Scientist: What surface does this antibody Fv cover?

Colleague: A largely hydrophobic stretch of strands, a neighbouring helix and the C-terminal tail of the target, excinuclease ABC subunit C from Ignavibacteriota, or possibly one domain of it. Every structure and every verdict on binding here is computed, not measured.

Scientist: The target sequence is: METFFTYIIFSPSKNRFYVGSTNDIQRRLNEHNSGQTKSTRPGKPWNLVFLKEFSSKSEAMKLEIKIKKRGIKRFLNDIQPG

The starting Fv is: VH: EVQLVESGGGLVQPGKSLKLSCEASGFTVGEFVMHWVRQAPGRGLESVAYIKAKSDKTKYADAVKGRFTVSRDNAKNLLFLQMNILKSEDTAMYYCARQEFWIDYWGQGTMVTVSS VL: DIQMTQSPSSLPASLGDRVTINCQASQDIGYQVNWYQQKPGKAPKLLIYYRIFLQDGVPSRFSGSGSGRDSSFTISSLESEDIGSYYCQQTYSSFYTFGPGTKLEIK

Predicted starting complex, target first:
């Protein structure tokens, strides 16, 4: 069974969020933190702050799009406990 | 440096009330989800209540609903737990805790003993 | 609410042992599991979040694993400072709940 993820990472130094999807969250986080993704390179290091697992790539990408449309901060506020 | 200091615990008779305080430093209490978590002597951790970031919305464990009220004073950087109609099963160490993404900082606790 | 169970409730072990603590939720909670360490007389400390990720400053001998309802916490080689109680926590529902705890003791 292949697993897909939607994730949000946070840069304390830039005070910015980034949302993405992947089939390998440990590899992807390492790529961000080693500077292999140009858009996130200035914000290293990044901390994982949201993770949701899916069995299909399309569902993971759908949530990523929803988070981008809502706004990452607003989405995180929506899902905080309570 | 983030610090949380609880106070207001003590020995109290069943049916009486106590108000716990938590003084926060190194951050603004209103900007984070704040929790009360308790631990009966020799027992495990139990979530009691929380108050949401940037809002007065709250949630409570069933065992305390209707008896306990969480609130905060952002100007004084204080979190409160008003505990009414105390029962012997409320006897516990009460911790104040901060959540940014997870519960990441805890106070040292204040002991509440409910005994006749 | 989601109930969490832990096994064993008490775990005597020797220095250098590999130690595993198990936690089960009453439903599938995905990756929404944290692990806390509480040393005697101290407040709890977060060790692992999202089932498998180490909090900053946590030694690499600690790890998390599992899937679905089932989570495991492992210490690869027990050290004397690891004495204390360990709690899993679900963060899936709107009201978080902890497991009952596992007391880790050196023989």
């Amino acid at each position: 069974m292949e697993t897909f993820f939607t994730y949000i990472i946070f840069s304390p130094s830039k005070n910015r969020f980034y949302v993405g999807s992947t089939n390998d969250i440990q590899r992807r986080l390492n790529e961000h933190n080693s500077g292999q993704t140009k858009s996130t390179r200035p914000g290293k290091p990044w901390n994982l702050v949201f993770l949701k697992e899916f069995s299909s790539k399309s569902e993971a990408m759908k949530l990523e799009i929803k988070i981008k449309k809502r706004g990452i901060k607003r989405f995180l506020n929506d899902i905080q406990p309570g | 440096e983030v610090q949380l200091v609880e106070s207001g615990g003590g020995l109290v008779q069943p049916g009486k009330s106590l108000k716990l305080s938590c003084e926060a430093s190194g951050f603004t209490v209103g900007e984070f989800v704040m929790h009360w978590v308790r631990q009966a002597p020799g027992r495990g951790l139990e979530s009691v209540a929380y108050i949401k970031a940037k809002s007065d919305k709250t949630k409570y464990a069933d065992a305390v609903k209707g008896r306990f009220t969480v609130s905060r004073d952002n100007a004084k950087n204080l979190l409160f737990l008003q505990m009414n109609i105390l029962k012997s099963e409320d006897t516990a160490m009460y911790y104040c805790a901060r959540q940014e993404f997870w519960i990441d900082y805890w106070g040292q606790g204040t002991m509440v003993t409910v005994s006749s | 609410d989601i109930q969490m169970t832990q096994s064993p409730s008490s775990l005597p072990a020797s220095l250098g042992d590999r130690v595993t603590i198990n936690c089960q939720a009453s439903q599938d909670i995905g990756y929404q599991v944290n692990w806390y360490q509480q040393k005697p007389g101290k407040a709890p400390k977060l060790l692992i979040y999202y089932r498998i990720f180490l909090q900053d400053g946590v030694p690499s001998r600690f790890s998390g694993s599992g899937s679905g309802r089932d989570s495991s916490f492992t210490i690869s080689s027990l050290e004397s400072e690891d004495i204390g109680s360990y709690y899993c926590q679900q963060t899936y529902s709107s009201f978080y709940t902890f497991g009952p705890g596992t007391k880790l003791e050196i023989k």

H: and L: mark the heavy and light chains, each numbered sequentially, and unprefixed residues are the target's. Each candidate is compared with the template, the best design so far.

Is the interaction likely to be reinforced by L:Y96S?

Colleague: No, it is predicted to be undermined. L:Tyr96, in CDR-L3, rests against Pro81 in the target's tail. Aromatic rings pair well with proline, and serine, which makes no lasting contact, is probably too short.

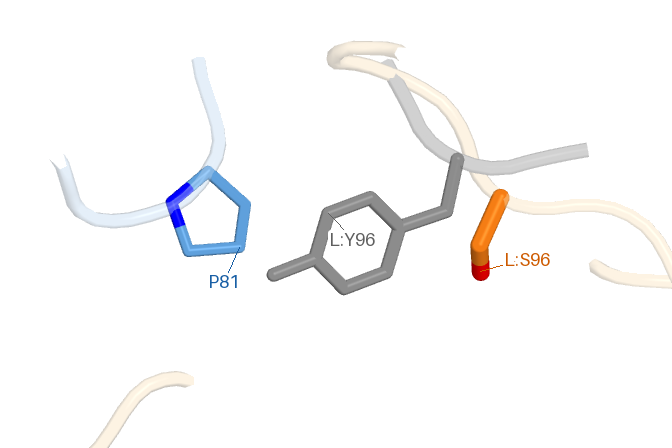
L:Y96S beside Pro81, with the old side chain gray, the new one orange and target residues blue. Throughout, dashed lines are the polar contacts of just the one model drawn; a bond that most other predictions lack is treated as absent in the text.

Scientist: Can you tell me whether H:Q99S + L:S94T damages the interface?

Colleague: Yes, predicted binding suffers badly. In the template, H:Gln99 of CDR-H3 lies against Pro81, while L:Ser94 grazes Pro81 and Gly82. The candidate cannot be placed reliably, and neither edit can be blamed alone.

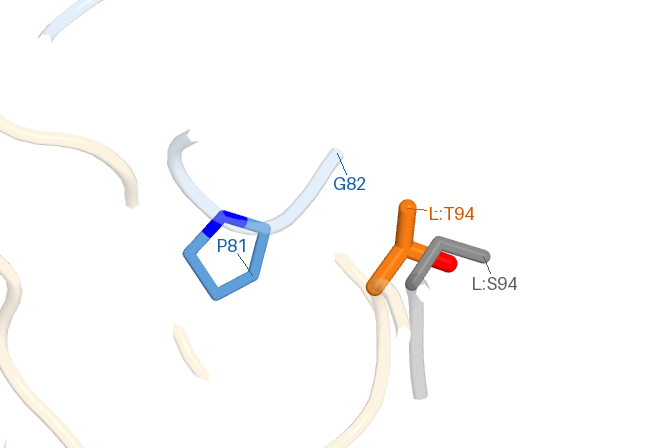
L:S94T with Pro81 and Gly82.

Scientist: After L:Y50P, does the binder attach better?

Colleague: No, it is expected to attach less well. L:Tyr50, in CDR-L2, covers the strand from Leu48 to Leu51 and hydrogen-bonds to the Leu51 backbone. Proline only brushes Leu51, so losing that coverage is the likely cost.

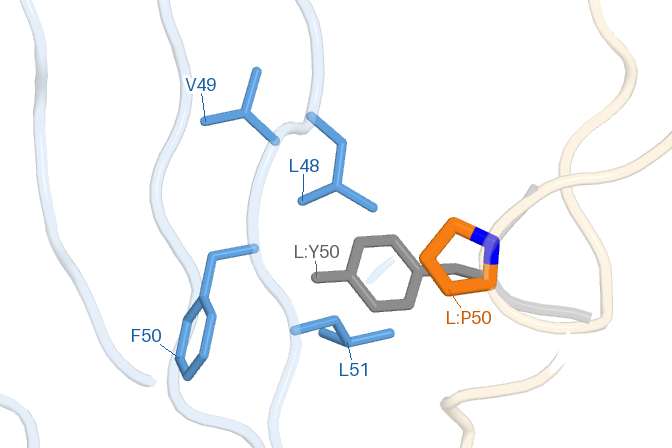
L:Y50P with Leu48, Val49, Phe50 and Leu51.

Scientist: Quick check on L:Y96V: gain, loss, or wash?

Colleague: A predicted loss. Valine also lets go of Pro81, although H:Lys52 now reaches it. Being hydrophobic is apparently not enough here.

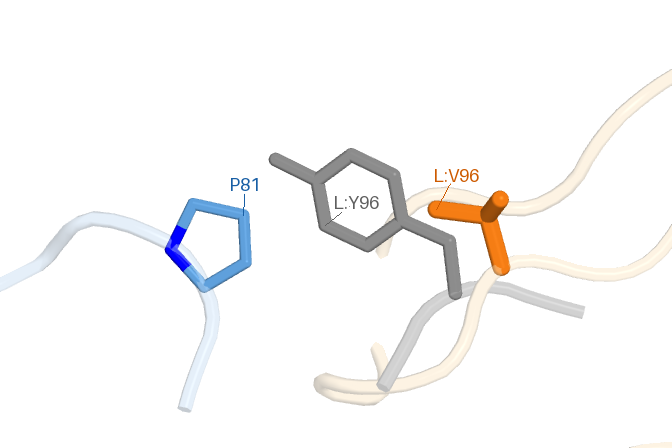
L:Y96V beside Pro81.

Scientist: Can H:F101Y + L:Y92E be regarded as beneficial?

Colleague: Yes, the computed benefit is large, and this becomes the template. In CDR-L3, L:Tyr92 has no stable partner, whereas L:Glu92 forms a salt bridge with the target's Lys52. In CDR-H3, H:Phe101 touches Phe10, Phe17 and Val49, while tyrosine keeps only Val49. Hydrogen bonds to the target backbone also appear, from H:Gln99 and L:Tyr96 to Pro81 and from L:Gln32 to Leu51. The charge pair is a plausible cause, but the edits arrive together.

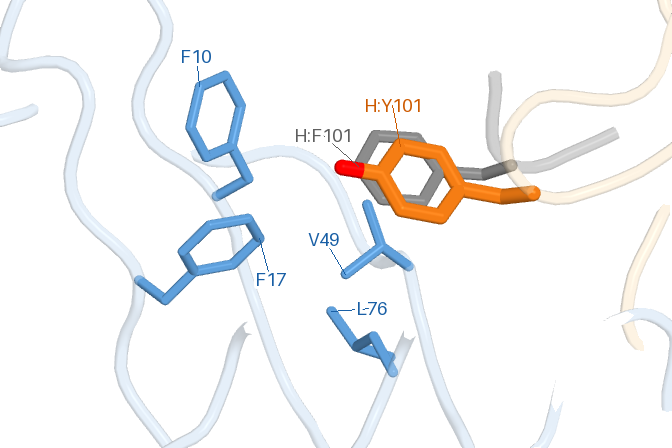
H:F101Y with Phe10, Phe17, Val49 and Leu76.

Scientist: What is your best estimate: does L:G30R + L:Y31P strengthen, weaken or preserve binding?

Colleague: Weakens it, by this prediction. In CDR-L1, L:Tyr31 spans Phe5, Leu51 and Glu53. Proline touches Leu51 and Lys52, and arginine leans on Glu53, which glycine hardly reaches. Phe5 loses its partner and L:Tyr50 leaves Leu48, perhaps outweighing new contacts at the tail.

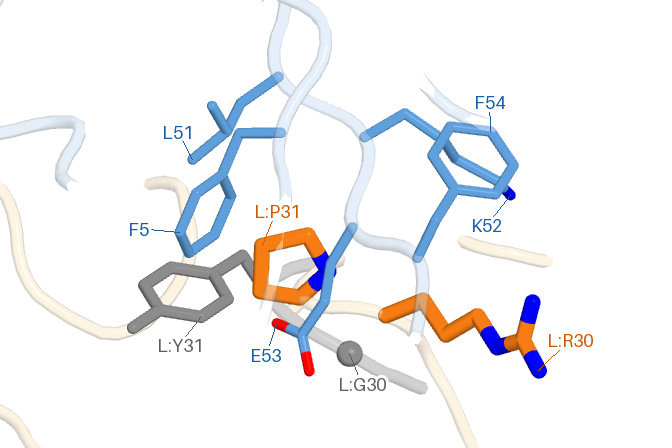
L:G30R + L:Y31P with Phe5, Leu51, Lys52 and Glu53.

Scientist: Is L:I52L likely to reinforce the interaction?

Colleague: No, the modelled interaction is severely undermined. Both isomers touch Gln26 on the helix, so the local contact does not explain it. Hydrogen bonds to Pro81 and Gln80 vanish and one to Gly82 appears, but their link to this CDR-L2 edit is unclear.

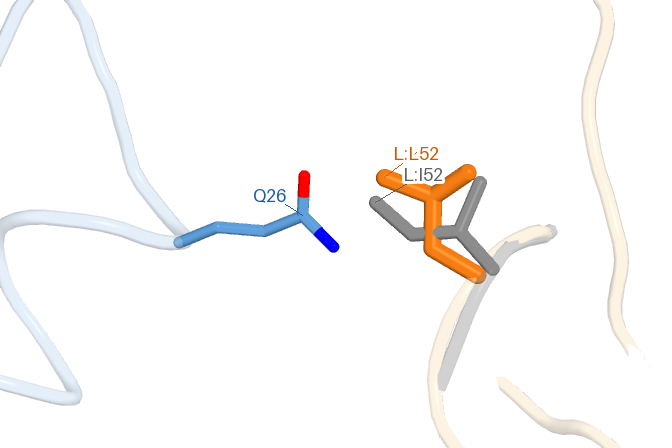
L:I52L beside Gln26.

Scientist: Does L:G30I damage the interface?

Colleague: Yes, binding is expected to suffer greatly. L:Gly30 only skims Glu53, and with isoleucine no dependable bound arrangement emerges. The loop may need glycine's small size or flexibility, though that is conjecture.

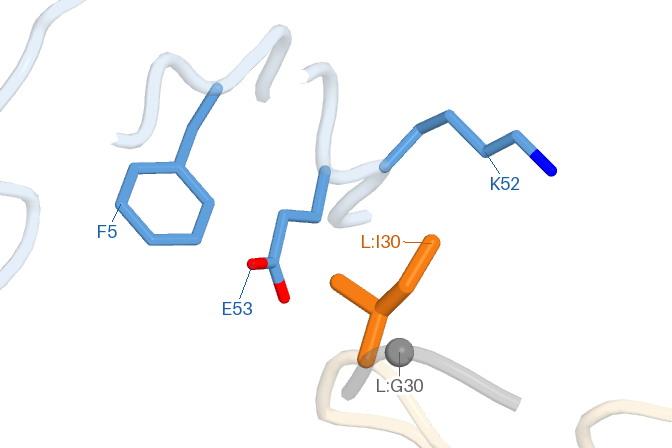
L:G30I with Phe5, Lys52 and Glu53.

Scientist: Could you say whether the binder attaches better after L:Y96E?

Colleague: No, far less well in the prediction. In this template L:Tyr96 contacts Pro81 and Gly82 and hydrogen-bonds to the Pro81 backbone. Glutamate scarcely meets Pro81, and its charge probably makes it a poor substitute for a ring.

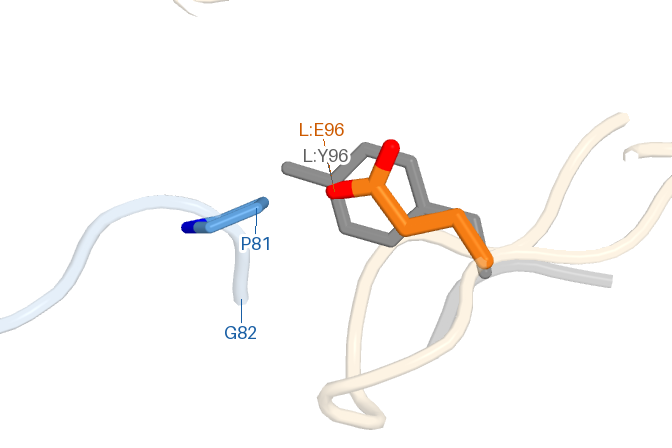
L:Y96E with Pro81 and Gly82.

Scientist: And L:Y96N: gain, loss, or wash?

Colleague: A computed loss. Asparagine can donate hydrogen bonds, yet keeps none of tyrosine's contacts with the tail. Like serine, valine and glutamate, it lacks the aromatic face that Pro81 seems to favor here.

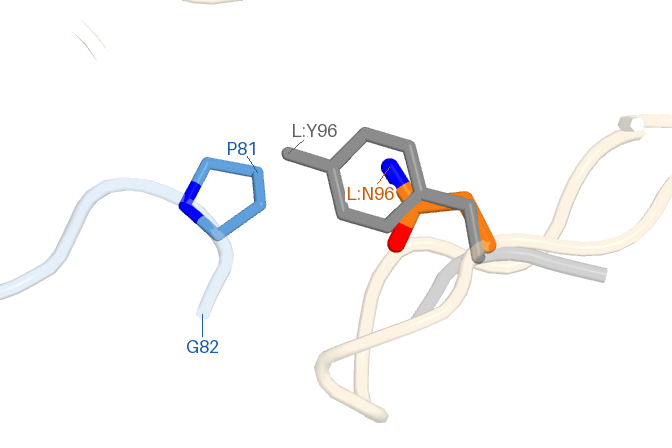
L:Y96N with Pro81 and Gly82.

Scientist: Is H:Y50V beneficial for engaging the target?

Colleague: Yes, it is predicted to be, and it joins the template. Valine keeps the Pro81 contact of this CDR-H2 tyrosine. H:Val33 now meets Pro81 too, while H:Lys52 touches Gly82 and bonds to the Asp78 backbone. The smaller residue may let the tail settle among its neighbours. H:Ala53 loses a hydrogen bond to Gln80, and H:Gln99 and L:Tyr96 lose theirs to Pro81, so those bonds look dispensable.

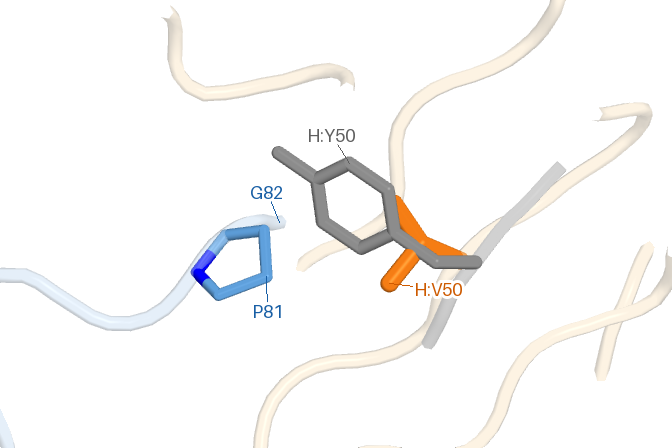
H:Y50V with Pro81 and Gly82.

Scientist: Would you estimate that H:W102F strengthens, weakens or preserves binding?

Colleague: Strengthens it, as modelled, so it is carried forward. H:Trp102, in CDR-H3, has no persistent contact, and phenylalanine just grazes Leu48 and Val49. The benefit may be indirect: H:Tyr101 gains Phe17, L:Tyr50 bonds to the Val49 backbone, and H:Ala53 recovers its bond to Gln80.

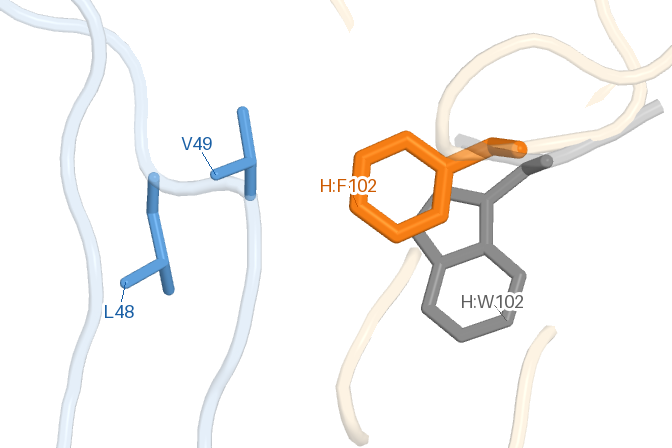
H:W102F with Leu48 and Val49.

Scientist: Is the interaction likely to be reinforced by L:Y50W + L:S94T?

Colleague: No, it is expected to be undermined. Tryptophan covers the same strand residues as tyrosine but drops the hydrogen bond to Val49, while threonine keeps serine's backbone bond to Gly82. L:Tyr49 also leaves Leu48, and although L:Tyr31 gains a backbone bond to Glu53, L:Asp28 comes near that like charge. The bulkier ring is the likelier culprit, but it is not tested alone.

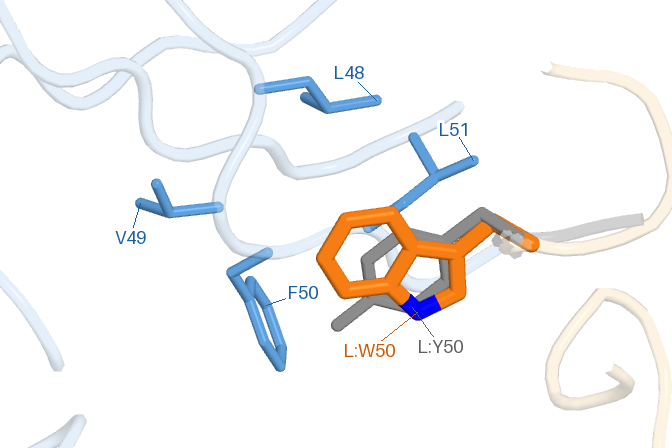
L:Y50W with Leu48, Val49, Phe50 and Leu51.

Scientist: Would H:K54R + L:F53V damage the interface?

Colleague: Yes, computed binding falls sharply. H:Lys54 has no regular partner, whereas L:Phe53 bridges Ile25, Gln26 and Leu29 on the helix and Leu48 on the strand. Valine could leave that patch uncovered, but with paired edits and no trustworthy structure, this remains an inference.

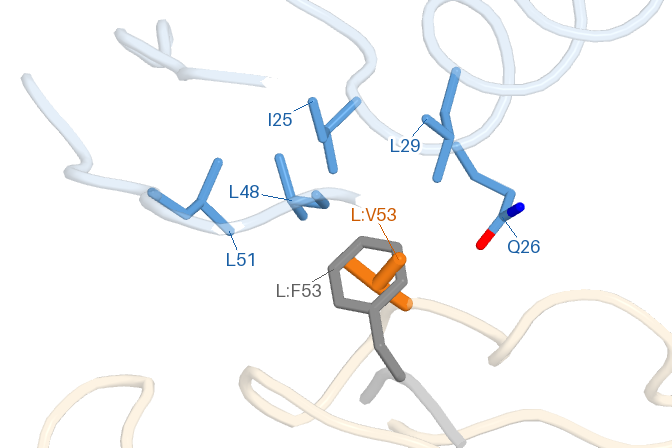
L:F53V with Ile25, Gln26, Leu29 and Leu48.

Scientist: Does the binder attach better after H:V50I + L:Y50D?

Colleague: No, it is predicted to attach far less well. The template's H:Val50 sits against Pro81 and Gly82, and L:Tyr50 along the strand. Aspartate would bring a charge to that greasy surface, and isoleucine might crowd the tail. The candidate's placement is too uncertain to tell.

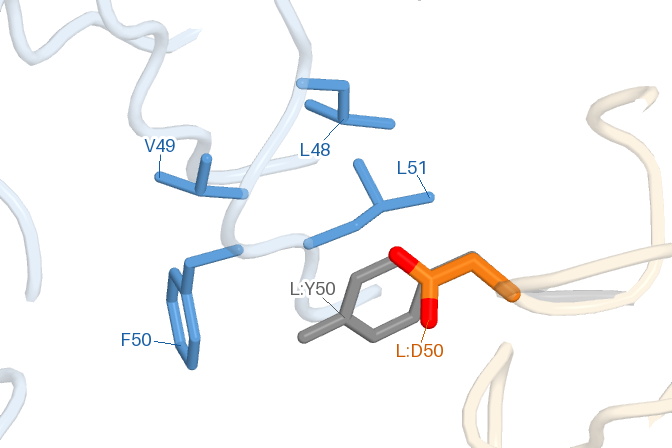
L:Y50D laid onto the template's pose, with Leu48, Val49, Phe50 and Leu51.

Scientist: Quick check on H:K59R + H:Y101F: gain, loss, or wash?

Colleague: A predicted wash, so the template stays. Arginine keeps lysine's contact with Gly82 but not its hydrogen bond, while phenylalanine adds Phe10 to the Phe17 and Val49 contacts. Either both edits matter little or they offset each other.

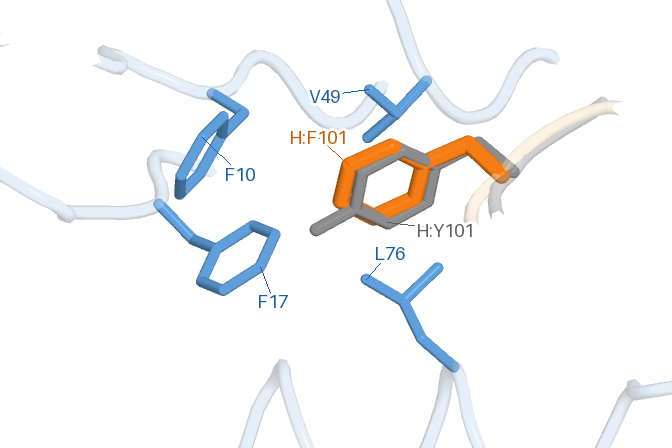
H:Y101F with Phe10, Phe17, Val49 and Leu76.

Scientist: Which design comes out best overall?

Colleague: The one carrying H:Y50V + H:F101Y + H:W102F + L:Y92E. Its interface is confidently modelled, and it is predicted to bind far better than the start.

Its sequence is: VH: EVQLVESGGGLVQPGKSLKLSCEASGFTVGEFVMHWVRQAPGRGLESVAVIKAKSDKTKYADAVKGRFTVSRDNAKNLLFLQMNILKSEDTAMYYCARQEYFIDYWGQGTMVTVSS VL: DIQMTQSPSSLPASLGDRVTINCQASQDIGYQVNWYQQKPGKAPKLLIYYRIFLQDGVPSRFSGSGSGRDSSFTISSLESEDIGSYYCQQTESSFYTFGPGTKLEIK

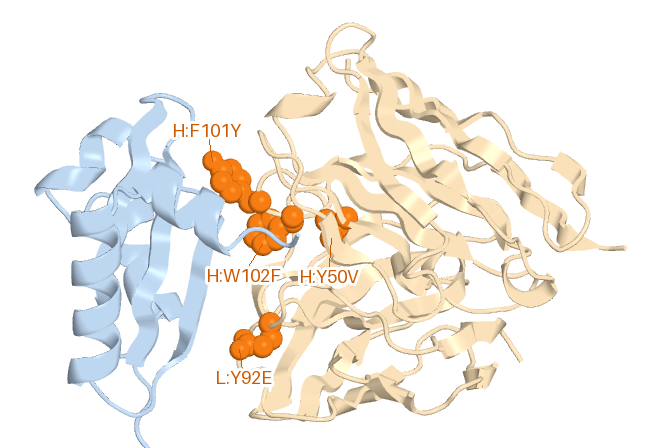
The whole final complex, with the target pale blue, the binder pale orange and side chains that differ from the start as orange spheres.

Scientist: So what does this target want from a binder?

Colleague: The predictions favor aromatic rings over its strands and helix: L:Tyr50 along Leu48 to Leu51, probably helped by L:Tyr31 at Phe5 and L:Phe53 at Ile25 and Leu29. Either tyrosine or phenylalanine seems acceptable at H:101. An acidic L:Glu92 opposite the target's Lys52 looks useful, though its effect is never isolated.

At the tail, they favor L:Tyr96 against Pro81 and a compact H:Val50, with H:Lys52 bonding to the target backbone. Near Leu48 and Val49, phenylalanine suits H:102 better than tryptophan.

They argue against small or charged replacements for L:Tyr96 and L:Tyr50, and against adding bulk at L:Gly30. They also favor keeping L:Ile52, where even leucine is expected to cost a great deal.